# A helical minibinder on an Mrr domain from Myxococcus virescens

The binder covered a helical surface on the target, a type IV restriction endonuclease Mrr domain-containing protein from Myxococcus virescens. Leucines, alanines and a phenylalanine made up a nonpolar patch there, with arginines and a lysine at one end and a glutamate and a histidine at the other. All structures here were predicted, and the verdicts on binding were computed from them rather than measured.

Target sequence: MKAHHDLLVELHALLQKNGWTHINEGPGAIVLWAHSPGGGPRVIFEAKTLGRHEVHQTRAALAQLFEYRHEHGSKEDELCLVVNRRLSNKRERLLAALGISVIWHDGLRFSTSHGASKTWLTKIVGAR

Starting binder, 64 residues: SEREEIVEELADLVVDEEDVRFLIALLRRHSDAISPRKLAEIERRLREIQAESERARARLRALQ

Here is the predicted structure of the unmutated complex.
């Protein structure tokens, strides 16, 4: 079972291997920041292990991502939710409307339903 | 049944309304994180949910 700490450990290793720089972890290893390669944006990642109540968990993740960007980042930073399974379509539409990307780990690799709309996102989905 | 369908619709609308109210409160605390236009769209969505709820309640009352 993947706890959100394990999700960020896997993400950290993947980012390090794939040319991301200035990789930093917040308190409790529930948030991670990194600069995407090729002059791309800084991305703030928040991990959640989804249980039965994904509405409440995604609300908490939204608040945490906005607070971290406000307190530690800049308005240009990208926000990304990292989860252990795909969210419902309704939750994904909500996050997309707020400009927040979502990736999930299916046990083998990270995936997204957002497609290849952002360069830095394609450098996570499909990487090994 | 039609009654059961309306009750389920209302339950979904209650969750949606709570969600949108949460988002509005959050985005107002972080007013530089979203454009005023997008916030207005979300506020409009709240009014749409409230109108849908009222219509569903009226339908339920008509079945009694």
């Amino acid at each position: 079972m993947k706890a959100h700490h394990d999700l960020l450990v896997e993400l950290h290793a993947l980012l390090q291997k794939n040319g991301w720089t200035h990789i930093n972890e917040g308190p409790g290893a529930i948030v991670l920041w990194a600069h995407s390669p090729g002059g791309g944006p800084r991305v703030i990642f928040e991990a959640k292990t989804l249980g039965r109540h994904e509405v409440h968990q995604t609300r908490a993740a939204l608040a945490q991502l906005f607070e971290y960007r406000h307190e530690h980042g800049s308005k240009e930073d990208e926000l990304c939710l990292v989860v252990n399974r795909r969210l419902s379509n309704k939750r994904e539409r909500l996050l997309a409307a707020l400009g927040i990307s979502v990736i999930w780990h299916d046990g083998l690799r990270f995936s997204t339903s957002h497609g290849a709309s952002k360069t830095w996102l394609t450098k996570i989905v499909g990487a090994r | 049944s039609e009654r059961e369908e309306i009750v389920e619709e209302l339950a979904d609308l209650v969750v949606d309304e709570e969600d949108v109210r949460f988002l509005i409160a959050l985005l107002r605390r972080h007013s530089d994180a979203i454009s005023p236009r997008k916030l207005a769209e979300i506020e409009r969505r709240l009014r749409e949910i409230q109108a849908e709820s009222e219509r569903a309640r009226a339908r339920l009352r008509a079945l009694q």

The binder's first helix supplied most of the initial interface. Its Asp16 formed a salt bridge with target Lys90, and its Asp19 with target Arg59 and Arg91. Binder Phe22, Leu23, Leu26 and Leu27 lay along the surface, followed by His30 and Ala33 in a loop. Each candidate was made from the best design so far, called the working design, and compared with it.

## 1. K38M

The swap K38M was predicted to leave the stability of the complex about unchanged. Lys38, in the binder's second helix, had donated a hydrogen bond to the backbone of target Ala97. Methionine could not do so and only grazed target Leu98, suggesting that the bond was dispensable. The starting sequence remained the working design.

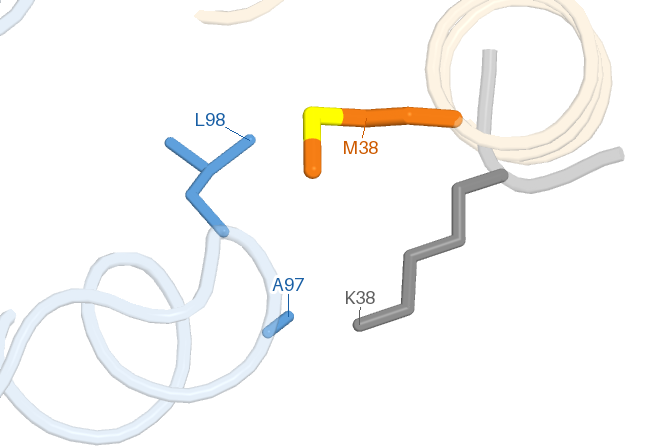
K38M near target Ala97 and Leu98, with the old side chain gray, the new one orange and the target's residues blue. These views use one predicted model apiece and draw its polar contacts as dashes; only those that persist from model to model count as bonds in the text.

## 2. D16E+E18M

With D16E+E18M, the candidate was expected to be a weaker binder. On the binder's first helix, Asp16 had paired with target Lys90, while Glu18 had brushed target Arg59. Lengthening one acid and removing the other may have upset the fit to these basic residues, but no reliable bound structure emerged to show it. Neither swap was kept.

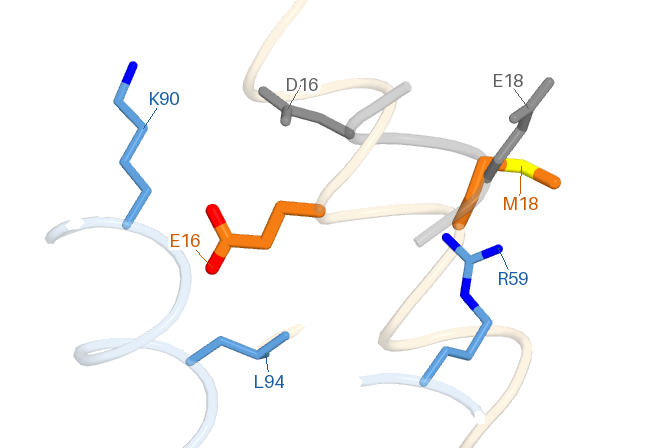
D16E+E18M beside target Arg59, Lys90 and Leu94.

## 3. E18I+F22D

The pair E18I+F22D was predicted to destabilize the complex. The binder gave up both the acid near target Arg59 and the ring that had rested against that arginine. Aspartate offers charge but little packing surface, a possible cost, although the new placement was uncertain and neither swap could be singled out. Both were dropped.

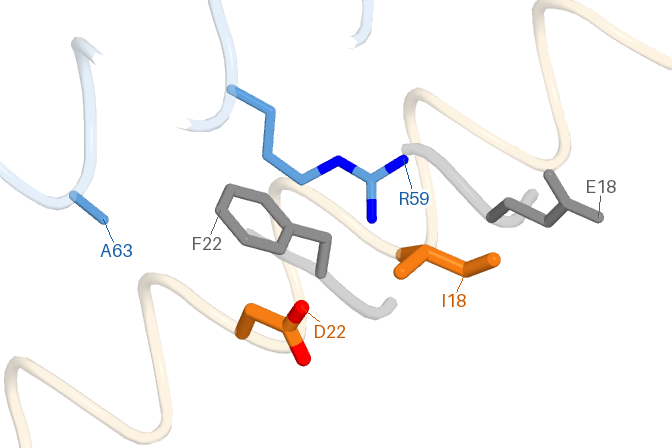
E18I+F22D with target Arg59 and Ala63.

## 4. F22H

F22H gave a candidate expected to bind about as well as the working design. Histidine lay against target Arg59 as phenylalanine had, so a flat ring of either kind seemed to serve. Elsewhere, binder Asp19 reached target Val55 and the loop gained hydrogen bonds to target Arg69 and His70, while binder His30 lost its packing against His70. Phe22 was retained.

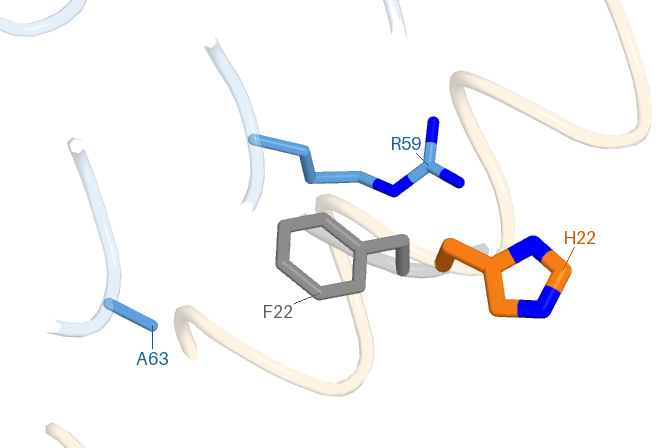
F22H next to target Arg59 and Ala63.

## 5. H30L+A33T

Together, H30L+A33T were predicted to stabilize the complex. Both loop positions kept their partners: binder Leu30 met target Phe66, Glu67 and His70, and binder Thr33 met Phe66. A nonpolar leucine and the added methyl group of threonine may have covered that ring better, though their contributions could not be separated.

Contacts also shifted along the first helix. Binder Asp19, Phe22 and Leu26 gained target Leu94, Ala63 and Glu67, respectively, while binder Leu23, Leu26 and Leu27 lost target Leu94, Leu62 and Leu98. This candidate became the working design.

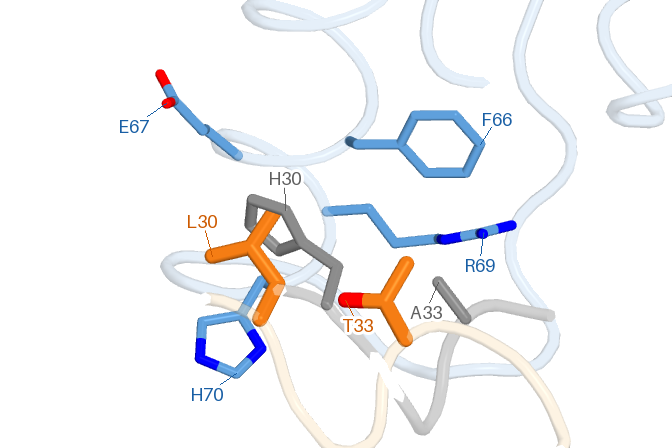
H30L+A33T among target Phe66, Glu67, Arg69 and His70.

## 6. I34V

The I34V candidate was expected to be a stronger binder. Neither side chain at this loop position touched the target consistently, and the only contact change was that binder Asp19 left target Leu94. The contacts did not explain the gain, although a smaller residue might have helped the loop settle. Val34 was carried forward with Leu30 and Thr33.

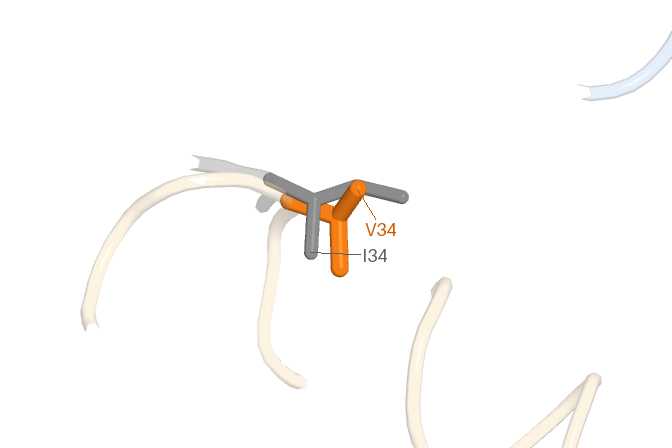
I34V, with no target residue close enough to be drawn.

## 7. K38L

K38L was predicted to destabilize the complex severely. Binder Leu38 lost the hydrogen bond to the backbone of target Ala97 and only skimmed Ala97 and Leu98. Binder Ile42 gained Leu98, but Phe22 and Leu23 both left target Leu62, and Thr33 traded target Phe66 for a hydrogen bond to His70.

Methionine had given up the same Ala97 bond harmlessly in the starting design, so the branched shape of leucine and the shifted packing were likelier causes. Lys38 stayed.

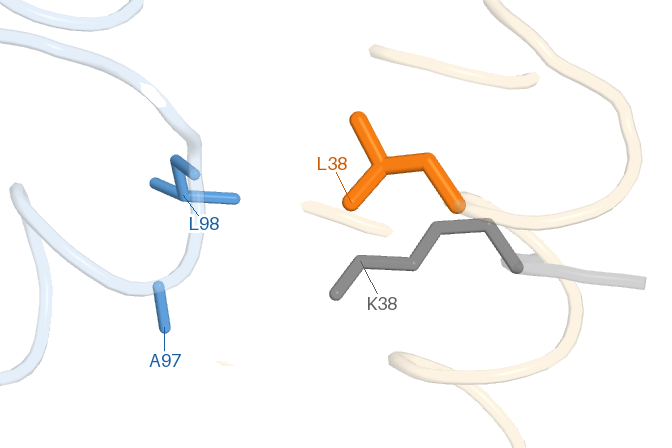
K38L beside target Ala97 and Leu98.

## 8. L23F+E41F

A much weaker binder was expected from L23F+E41F. Binder Leu23 had sat against target Leu62 and Leu98, and phenylalanine extended that reach to Arg59 and Phe66. In the second helix, Phe41 met target Ala97, where glutamate had made no lasting contact.

However, binder Val15 lost its backbone hydrogen bond to target Arg59, Glu18 lost its salt bridge to the same arginine, and Phe22 left target Leu62. The added bulk may have displaced the first helix. The pair was discarded.

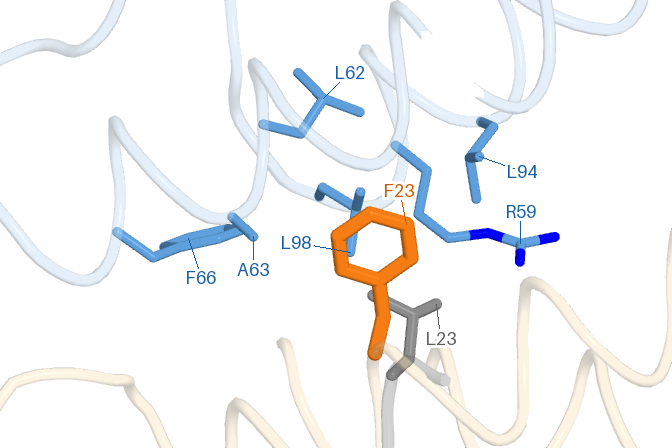
L23F amid target Arg59, Leu62, Phe66 and Leu98.

## 9. V15D

For V15D, the prediction was a strongly destabilized complex. Binder Val15 had leaned on target Val55 and made a backbone hydrogen bond to Arg59, whereas aspartate held neither contact. Binder Phe22 also left target Leu62, and gains that included a salt bridge from binder Asp12 to target Lys90 did not compensate. Despite the nearby positive charges, this position appeared to need a nonpolar side chain, and valine was kept.

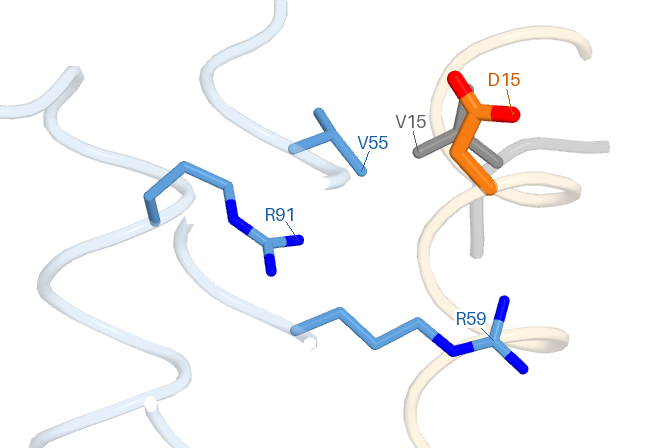
V15D near target Val55, Arg59 and Arg91.

## 10. L23F

On its own, L23F was expected to make a far weaker binder. Leucine's fit against target Leu62 and Leu98 gave way to a model with no dependable placement of the binder. This swap was therefore enough to cause a large predicted loss without E41F, perhaps because the ring was too bulky for the site. The working design was unchanged.

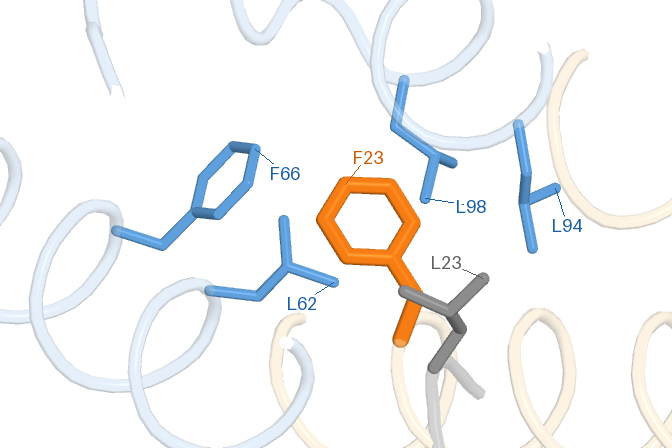
L23F with target Leu62, Phe66, Leu94 and Leu98.

## 11. V15D+Q50R

The combination V15D+Q50R was predicted to destabilize the complex greatly. It removed the binder valine that had touched target Val55 and Arg59, and replaced Gln50, a second-helix residue with no regular target partner. The complex could not be modelled with confidence. V15D alone had fared similarly, so little could be inferred about Arg50, and neither swap was adopted.

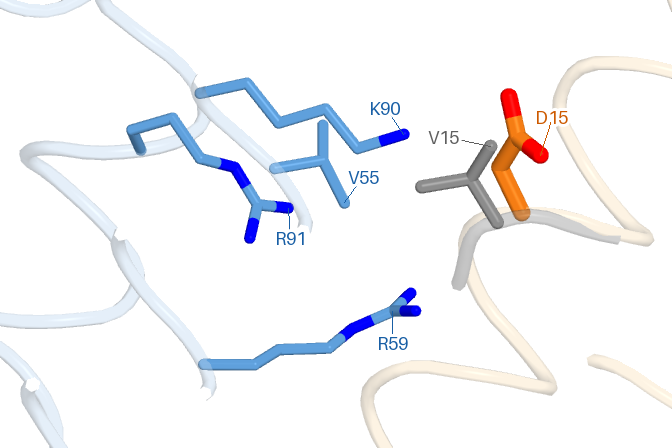
V15D with target Val55, Arg59, Lys90 and Arg91.

## 12. V15D+K38L

V15D+K38L yielded a candidate expected to be a much weaker binder. Binder Asp15 kept the backbone hydrogen bond to target Arg59 but lost Val55, which suggested that the nonpolar contact mattered in its own right. Binder Leu38 had no stable partner in place of target Ala97, and Thr33 moved from target Phe66 to His70. Each swap had been unfavorable alone, and the pair was set aside.

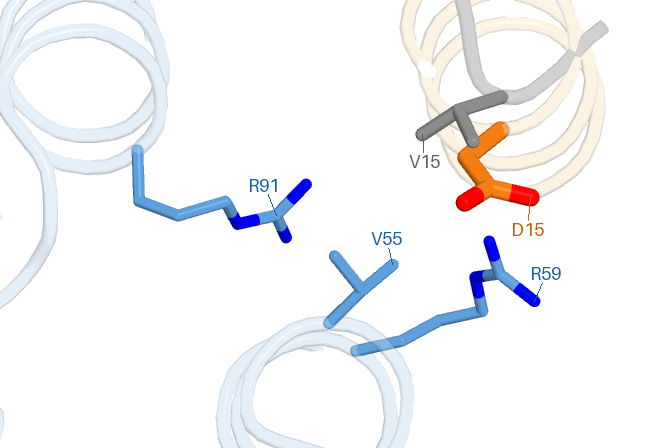
V15D beside target Val55, Arg59 and Arg91.

## 13. L23M

A large destabilization of the complex was predicted for L23M. Binder Leu23 had nestled against target Leu62 and Leu98, but the methionine variant had no trustworthy bound arrangement. Since both a flexible chain and a rigid ring had fared poorly here, the site seemed to prefer the compact, branched shape of leucine, which was retained.

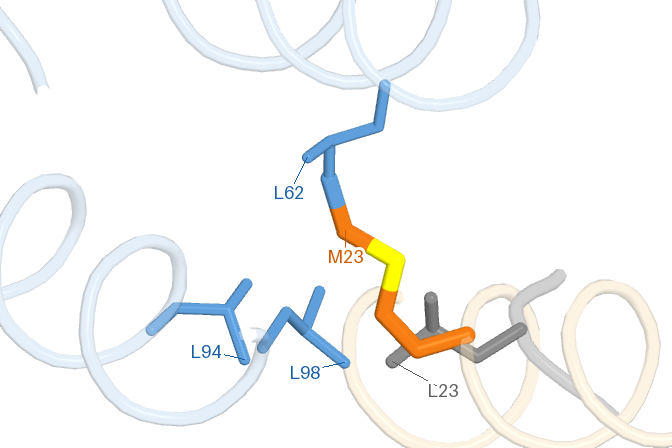
L23M near target Leu62, Leu94 and Leu98.

## 14. L27F

With L27F, a stronger binder was expected. Leu27, late in the binder's first helix, had made only glancing contact with target Phe66. Phenylalanine bridged Phe66 and Leu98, plausibly filling nonpolar space that leucine had left open. Binder Asp12 also gained a backbone hydrogen bond to target Lys90, while Lys38 lost its bond to target Ala97, again suggesting that this bond was optional. Phe27 joined the working design.

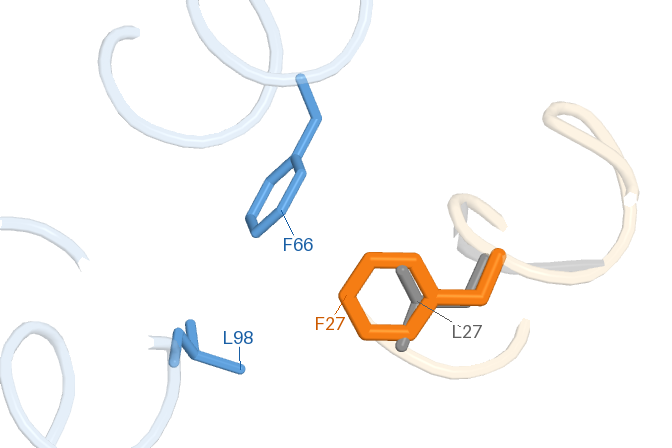
L27F with target Phe66 and Leu98.

## 15. E41F

E41F alone was predicted to destabilize the complex sharply. Neither residue at this second-helix position engaged the target steadily. Binder Thr33 lost target Phe66, while binder Asp19 and Leu26 gained target Leu94 and Glu67. These shifts did not readily account for so large a loss, though a ring without a partner might have disturbed the binder itself. Glu41 was kept.

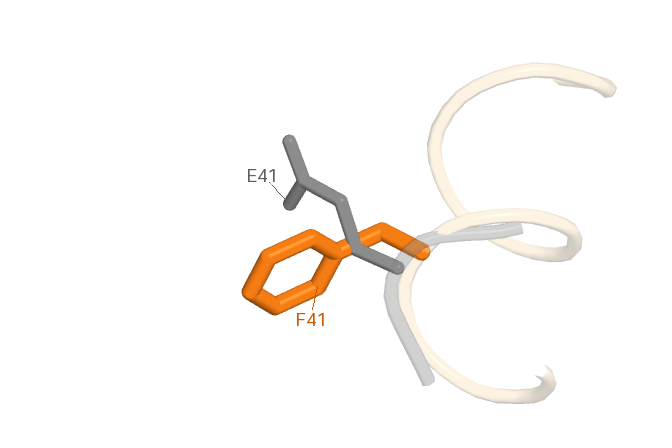
E41F, with no target residue near enough to be shown.

## 16. V15D

In the design carrying Phe27, V15D was expected to give a weaker binder. Binder Asp15 lost both the packing against target Val55 and the backbone hydrogen bond to Arg59, which it now merely brushed. The penalty was milder than before, but a carboxylate still seemed a poor neighbor for Val55. The swap was not taken up.

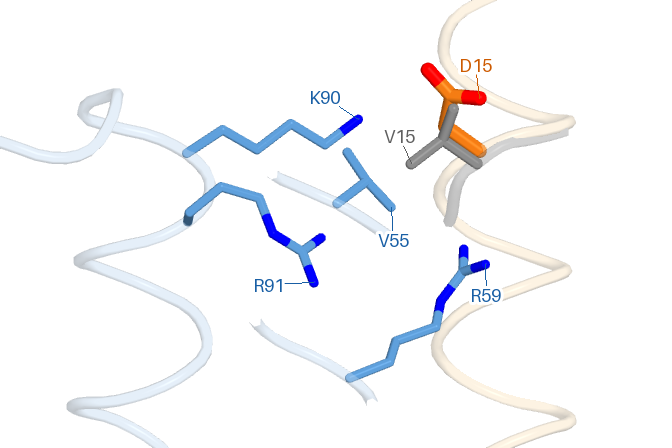
V15D among target Val55, Arg59, Lys90 and Arg91.

## 17. V15D+K38L

Applied to the same working design, V15D+K38L was predicted to destabilize the complex heavily. Binder Asp15 again lost target Val55 and only grazed Arg59, while Leu38 gave up lysine's faint contact with target Ala97. Binder Phe22 and Leu23 both left target Leu62, although Asp32 gained a hydrogen bond to target His70.

The loss exceeded that of V15D alone, implicating Leu38 even where lysine had no hydrogen bond to lose. Neither swap was kept.

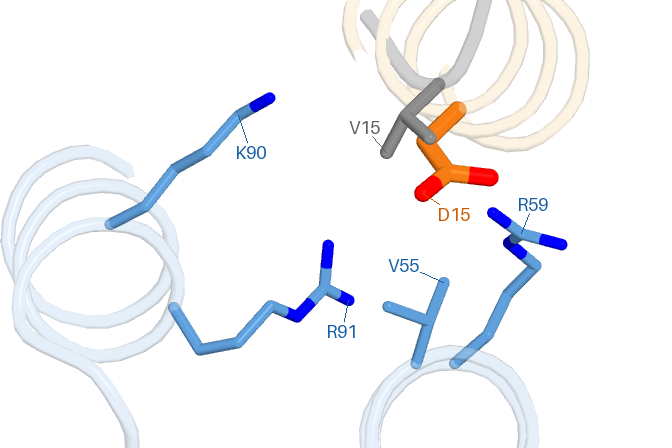
V15D alongside target Val55, Arg59, Lys90 and Arg91.

## The final design

The best design was candidate 14, which carried L27F+H30L+A33T+I34V. It was expected to be a far stronger binder than the starting sequence, and its interface was predicted with confidence.

Final binder: SEREEIVEELADLVVDEEDVRFLIALFRRLSDTVSPRKLAEIERRLREIQAESERARARLRALQ

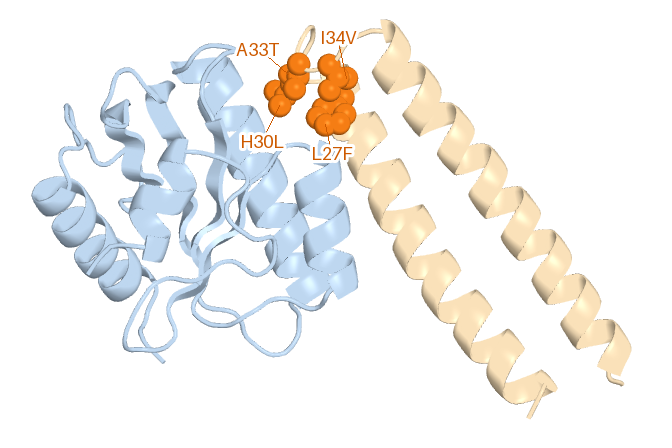
The whole final complex, with the target pale blue, the binder pale orange and the side chains that differ from the start as orange spheres.

## What this target wants from a binder

The predictions favored a helix that matched the target's charges and closely fitted its nonpolar patch. At the basic end, binder Asp16 paired with target Lys90, Glu18 with Arg59, and Asp19 with Arg59 and Arg91. Binder position 15, next to these acids, favored nonpolar valine against target Val55.

In the middle, the models favored a ring at binder position 22 against target Arg59, leucine at 23 against Leu62 and Leu98, and phenylalanine at 27 across Phe66 and Leu98. Binder Leu26 covered target Ala63 and Phe66, and binder Arg29 paired with target Glu67, though neither was varied. In the loop, Leu30 and Thr33 were favored as a pair around target Phe66, with valine at 34 for reasons the contacts left unclear.

The predictions disfavored aspartate at binder position 15, phenylalanine or methionine at 23, leucine at 38 and phenylalanine at 41, as well as both double swaps that removed Glu18. Added hydrophobic bulk was thus no general route to stronger predicted binding: the ring favored at position 27 was strongly disfavored just one helical turn away.